The target is an RNA polymerase sigma-70 factor from Erythrobacteraceae.

Target sequence: MTKSMPSSRTRRPGEQPSSAALYDEWLVMMAKGGEASAAQRLYQRWNPRLARAARRYGMADEEARDLAQECWLAIFKGLNRLRDPKQFRAYAFAVLHRRGSDHLRKSLRERDALAEHSREQDAPVPENLSERAAIAQAFKALPADQRLAAHLHFVEGLTLREIAQVQGVPDGTAKSRIFNARRKLKAALGPNR

Starting minibinder: DLEAFISSLQSMYLEEELAAVERAYDKAKAVNASGNSTPIDRMEEKLYKRDARSLRKQLRALQ

Predicted structure:
Amino acid sequence: MTKSMPSSRTRRPGEQPSSAALYDEWLVMMAKGGEASAAQRLYQRWNPRLARAARRYGMADEEARDLAQECWLAIFKGLNRLRDPKQFRAYAFAVLHRRGSDHLRKSLRERDALAEHSREQDAPVPENLSERAAIAQAFKALPADQRLAAHLHFVEGLTLREIAQVQGVPDGTAKSRIFNARRKLKAALGPNR
Amino acid sequence: DLEAFISSLQSMYLEEELAAVERAYDKAKAVNASGNSTPIDRMEEKLYKRDARSLRKQLRALQ
């Protein structure tokens, strides 16, 4: 029988962040210093998260990848103004939020203009959904601000304070968006046994 | 219920993330085996191995 010992994780509250978080902080510092390999590694580690979050702005996978790529130009152009490397993920998602919100606003205007001059075609209503499709459908039912907050919180693991920073709102507003998102998701999927 | 739904959602994305980290681990391992690796490459192999362990633990906790 092997000896049972406490994990090598922190034993005190508020101790060091994870190895992954420390590595990202280091990559940010090196990228701010002009190290191209650090910038490339930061991109490789974070681009999948930005691309999947981009889909929450009402765009297909290809457009979401294009939006994420556009965001990286802005992220690196503004990186020297980021004073605290610990804030990188909130910073990166804030860049995505601003550009994704602009994209969503343009898309809505184009749809409104087309509806004025042409008939909008209704999409078929799904009758049977896989779990993945049901989750995607439930997220689409959320208002955009709640949908983005819920994704950032439940999928990307951002704190309420970070979400408030990303969306440019008070902490209480971010909390309310998460609460309302949870309520609507529950209503859309119903109780499961 | 809502908590079961959230757990299912989180599991789905954690599985996706785990697959990506495992691919990154395999890539770092191959670079290090080539004999042309840097200290950063060697650190990344250890990091991705640890990340994969952490993600597997998180997935088990949601079950």

All structures and binding changes here are computed rather than measured, and reflect how a structure prediction model builds and rates each variant's interface.

## Design 1

L2F/M12A/K27Y scores below the starting design, which remains the current lead. Originally, L2 in the binder's N-terminal loop rests on target R182 and K186, while on helix 1, M12 lies against target R132 and I135 and K27 grazes target Q44. The variant cannot be placed reliably, so its contacts offer no explanation.

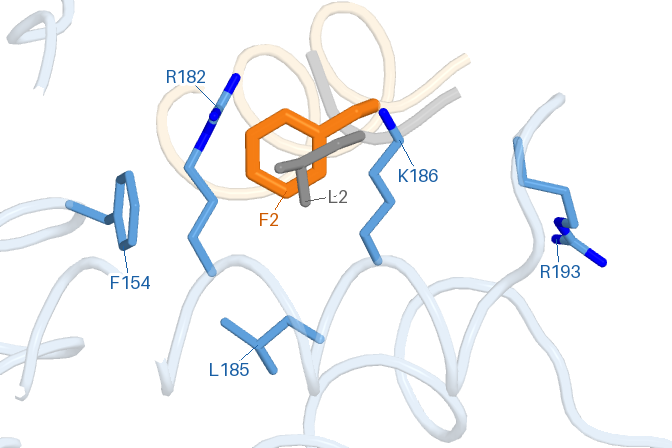
L2F near target R182 and K186, with the old side chain gray, the new one orange and target residues blue. Only one of the repeated predictions is pictured each time, with dashes for its possible hydrogen bonds; the text follows the consensus of the predictions, so the two can differ.

## Design 2

E3D/L47I/D51E brings a predicted gain and becomes the current lead. Loop residue D3 keeps the salt bridge to target R182. On helix 2, I47 stays against target Y23 but leaves S19. Where D51 only brushed target A20 and R45, E51 packs against the first and forms a salt bridge with the second. Glutamate's extra reach is a plausible cause, though this design alone cannot separate the substitutions.

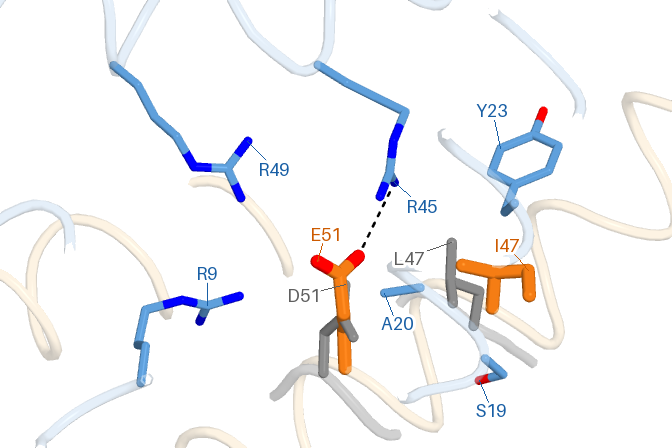
L47I and D51E with target S19, A20, Y23 and R45.

## Design 3

E15D leaves predicted binding essentially unchanged and is not kept. Neither acid at this helix 1 position makes a lasting target contact, so length probably matters little.

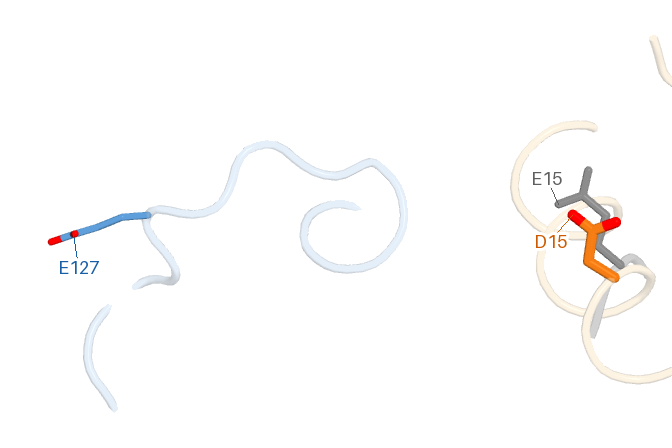
E15D with target E127.

## Design 4

A4R/I40V scores above the current lead and replaces it. On helix 2, the smaller V40 sits against target W26 and R41, as isoleucine did. On helix 1, A4 had no regular partner, and R4 approaches the like charge of target R193. These contacts do not explain the gain.

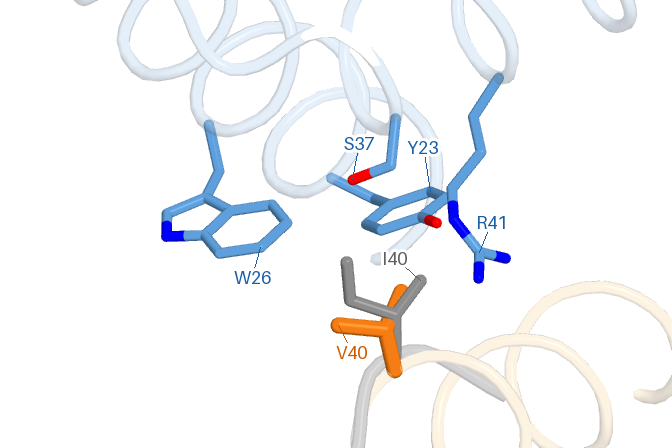
I40V with target Y23, W26 and R41.

## Design 5

D41Q is a poorer predicted binder and is dropped. The helix 2 aspartate forms a salt bridge with target R41, which neutral glutamine hardly contacts. Binder V40 also loses its packing against target R41, and binder Y48 against target R45, suggesting that the charge pair helps seat this stretch of helix.

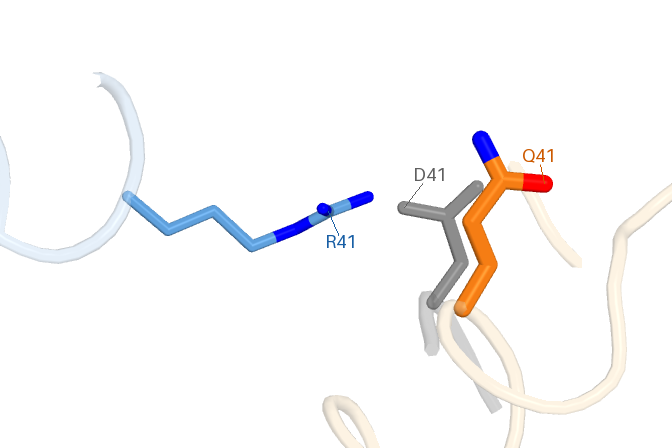
D41Q with target R41.

## Design 6

V40E gives a predicted loss, so valine stays. Glutamate still lies against target W26 and R41, and contacts even appear elsewhere: binder E17, T38 and M43 engage target R52, R41 and M5, respectively. The cost may lie in partly burying a carboxylate against tryptophan.

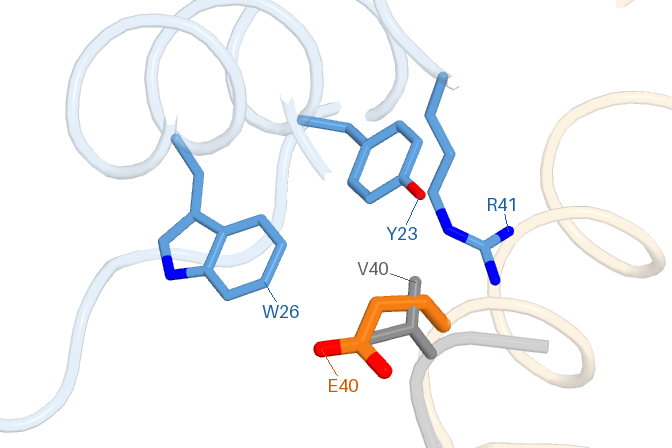
V40E with target Y23, W26 and R41.

## Design 7

D3K/I6L scores below the current lead. Lysine reverses the loop residue's charge and gives up the salt bridge to target R182. On helix 1, L6 keeps isoleucine's contact with target F154 but not with T2. The lost bridge is the likelier cause, though neither change is isolated.

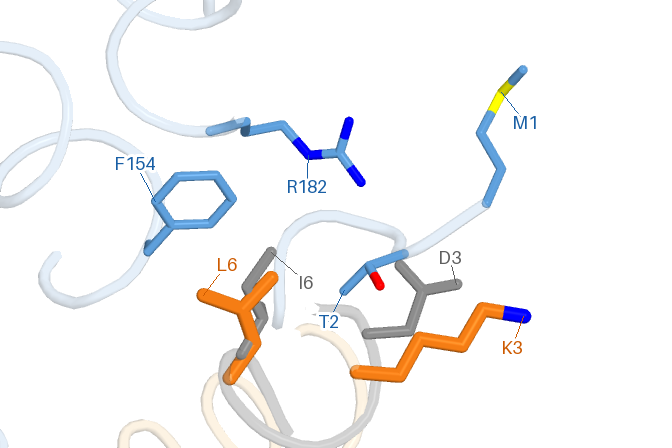
D3K and I6L with target T2, F154 and R182.

## Design 8

Predicted binding falls with D3N/E17G/L62E. N3 cannot sustain the salt bridge to target R182, and G17 removes those to target R9 and R49, perhaps also loosening helix 1. Position 62, on helix 2, has no stable partner either way. Binder E44 additionally stops packing against target R41. The missing acids probably matter, in unknown proportions.

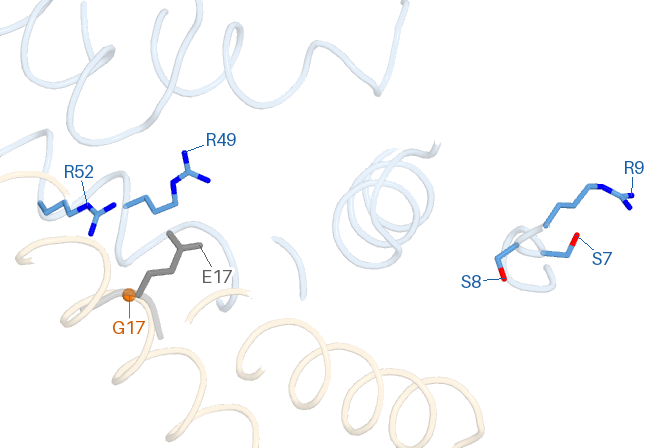
E17G with target R9, R49 and R52.

## Design 9

Y13F/E44V produces a large predicted loss. In the current lead, Y13 on helix 1 lies against target R52 and V155 and hydrogen-bonds to R56. E44 on helix 2 packs against target Y23 and R41, with a hydrogen bond to the former and a salt bridge to the latter. Both substitutions remove polar groups suited to those bonds, but the variant has no dependable pose, and either could be responsible.

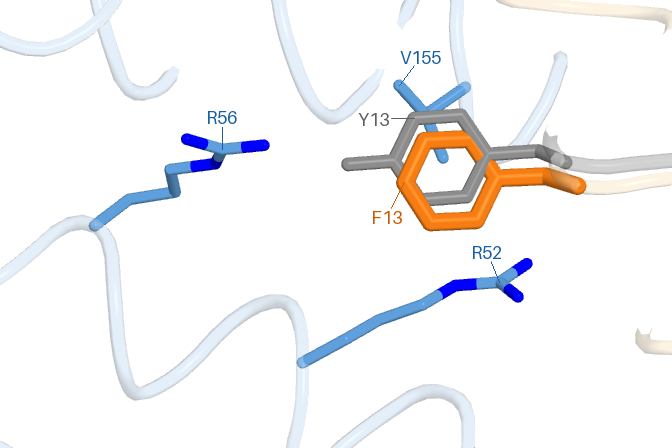
Y13F with target R52, R56 and V155.

## Design 10

E51D scores far below the current lead. In that lead, binder E51 forms salt bridges with target R9 and R45, hydrogen-bonds to target S8, and packs against target S8 and A20. Aspartate merely skims A20 and R45. Since this lone reversion preserves charge, reach appears decisive, supporting a role for D51E in design 2.

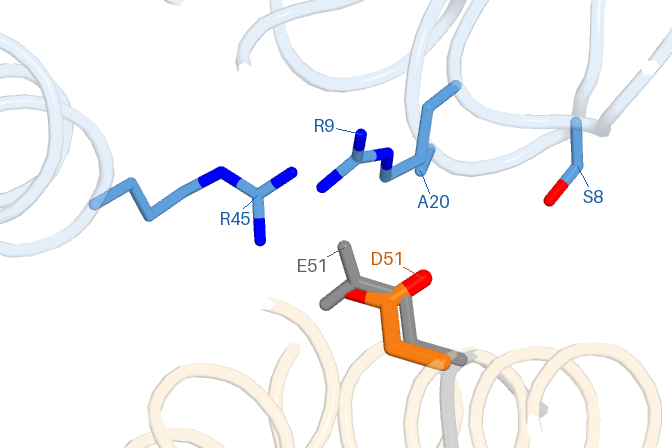
E51D with target S8, R9, A20 and R45.

## Design 11

D3Y/E51S is a much poorer predicted binder. Y3 loses the bridge to target R182, and short, neutral S51 retains only a glancing contact with target A20. Binder I6 picks up target R182, while binder Y13 leaves target R52. Given design 10, losing E51 could account for much of the drop.

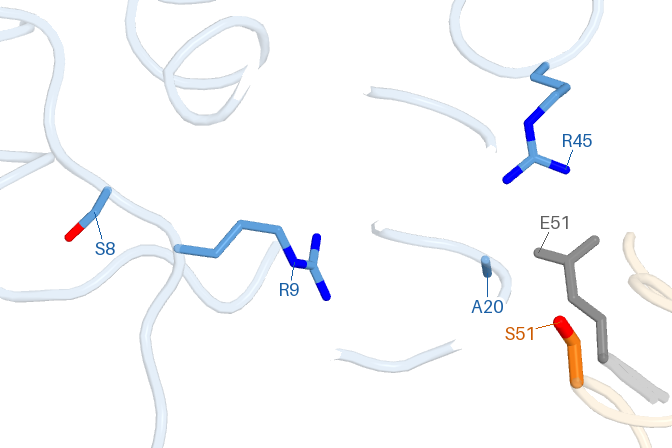
E51S with target S8, R9, A20 and R45.

## Design 12

Q10E results in a predicted loss. On helix 1, Q10 lightly contacts target S4 and F154, whereas E10 just reaches target M5. Again binder I6 gains target R182 and binder Y13 loses target R52. A charge may be less welcome than an amide beside F154, but such faint contacts are thin evidence.

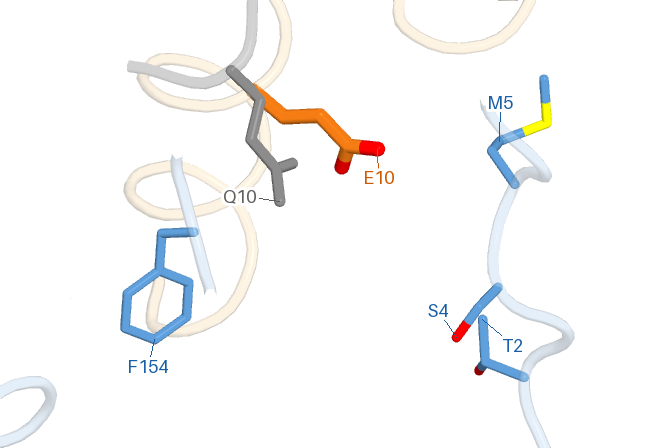
Q10E with target S4, M5 and F154.

## Design 13

F5A is a better predicted binder and becomes the current lead. On helix 1, phenylalanine covered target I135, L185 and L189, while alanine touches only L189. The binder shifts: its I6 now meets target L185, its E17 bridges to target R52, and its L2 leaves target R182 and K186. Removing the bulky ring may let the whole helix settle more favorably.

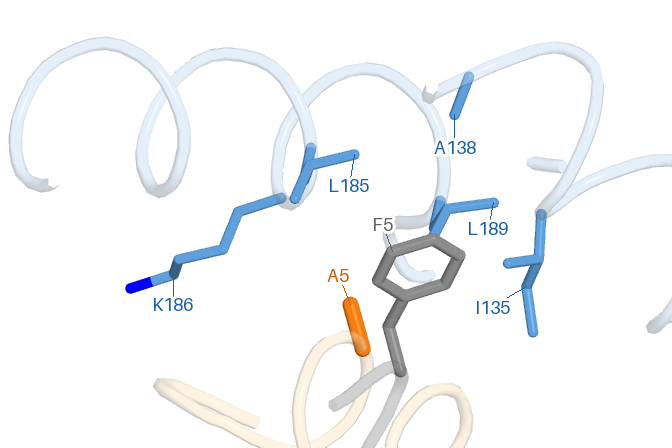
F5A with target I135, L185 and L189.

## Design 14

M12D/I47L scores below the current lead. Either side chain at binder position 47 contacts target S19, A20 and Y23. D12, however, trades methionine's packing against target R132 and I135 for a salt bridge to R132.

The pose moves, returning binder L2 to target R182 and K186 and pairing binder R4 with target E131. Meanwhile, binder I6, S8 and E16 lose target L185, E131 and R132, respectively. The new bridges apparently fail to compensate, and M12D is the more likely cause, though untested alone.

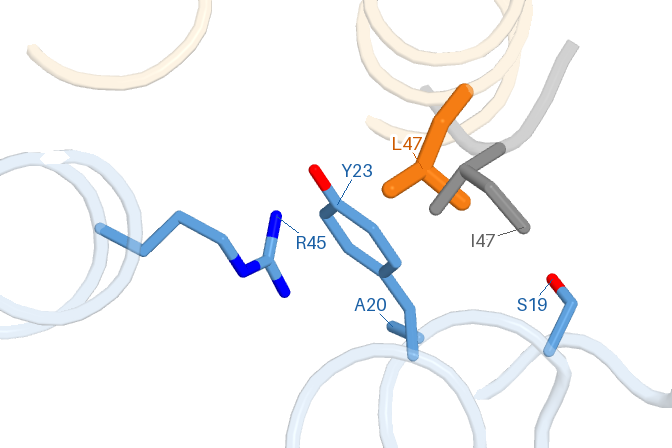
I47L with target S19, A20 and Y23.

## Design 15

With Y13S/E17Q, the predicted loss is large. Binder Y13 had hydrogen-bonded to target R56 and rested on V155, while binder E17 bridged to target R49 and R52. Serine lacks the ring and reach, and glutamine lacks the charge. That may unseat helix 1, but the variant's placement is too uncertain to tell.

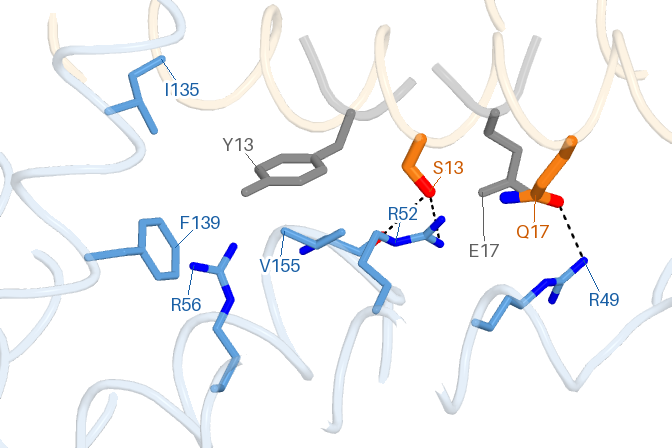
Y13S and E17Q with target R49, R52, R56 and V155.

## Design 16

L2Y scores about level with the current lead and is not adopted. In the shifted pose, neither leucine nor tyrosine at this loop position holds a target contact, which fits the lack of effect.

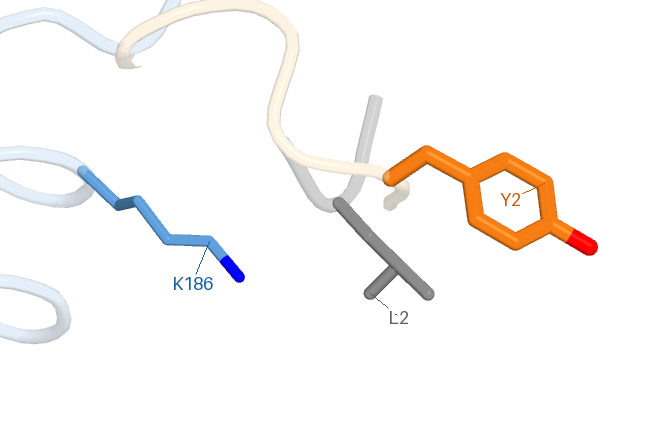
L2Y with target K186.

## Design 17

K57E makes no appreciable difference to predicted binding, so lysine stays. Neither residue at this helix 2 position engages the target consistently, which is presumably why charge reversal is tolerated.

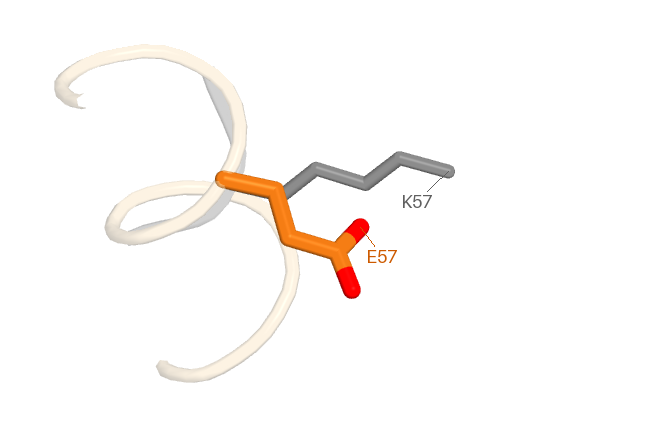
K57E, with no target residue close enough to draw.

## What the predictions favor

The best design overall is design 13, carrying E3D/A4R/F5A/I40V/L47I/D51E. It is a far better predicted binder than the start, with a confidently modelled interface.

Final sequence: DLDRAISSLQSMYLEEELAAVERAYDKAKAVNASGNSTPVDRMEEKIYKREARSLRKQLRALQ

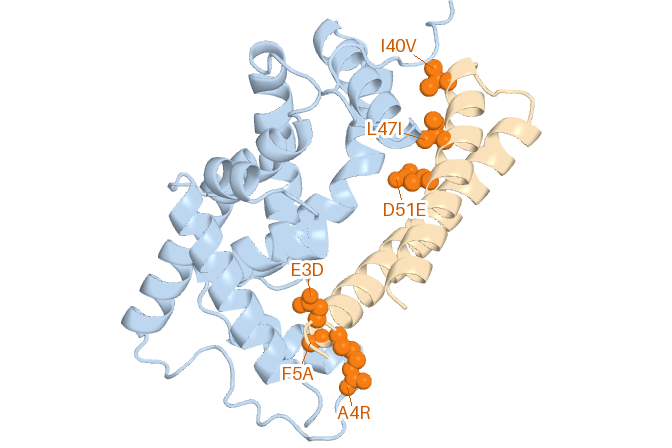
The final complex, with the target pale blue, the binder pale orange and side chains that differ from the start as orange spheres.

The predictions favor acids placed to meet the target's arginines: binder D3 with R182, E16 with R132, E17 with R49 and R52, D41 and E44 with R41, and E51 with R45. The evidence is cleanest for charge at binder position 41 and glutamate's length at 51. Positions 3, 17 and 44 change only alongside others, and 16 is untested.

Nonpolar packing complements these bridges. On helix 1, I6, L9 and M12 cover target I135, F139, F154 and L185, and alanine is preferred to phenylalanine at position 5. On helix 2, V40 meets target W26, while M43 and I47 meet target Y23. Hydrogen bonds link binder S8 to target E131, binder Q10 to the target F154 backbone, binder Y13 to target R56, and binder E44 to target Y23.

The predictions argue against shortening binder E51, neutralizing D41, placing glutamate at 10 or 40, or replacing Y13 together with E17 or E44. Binder positions without a stable target partner, namely 15, 57 and, in the final pose, 2, tolerate the substitutions tried but yield no predicted gain.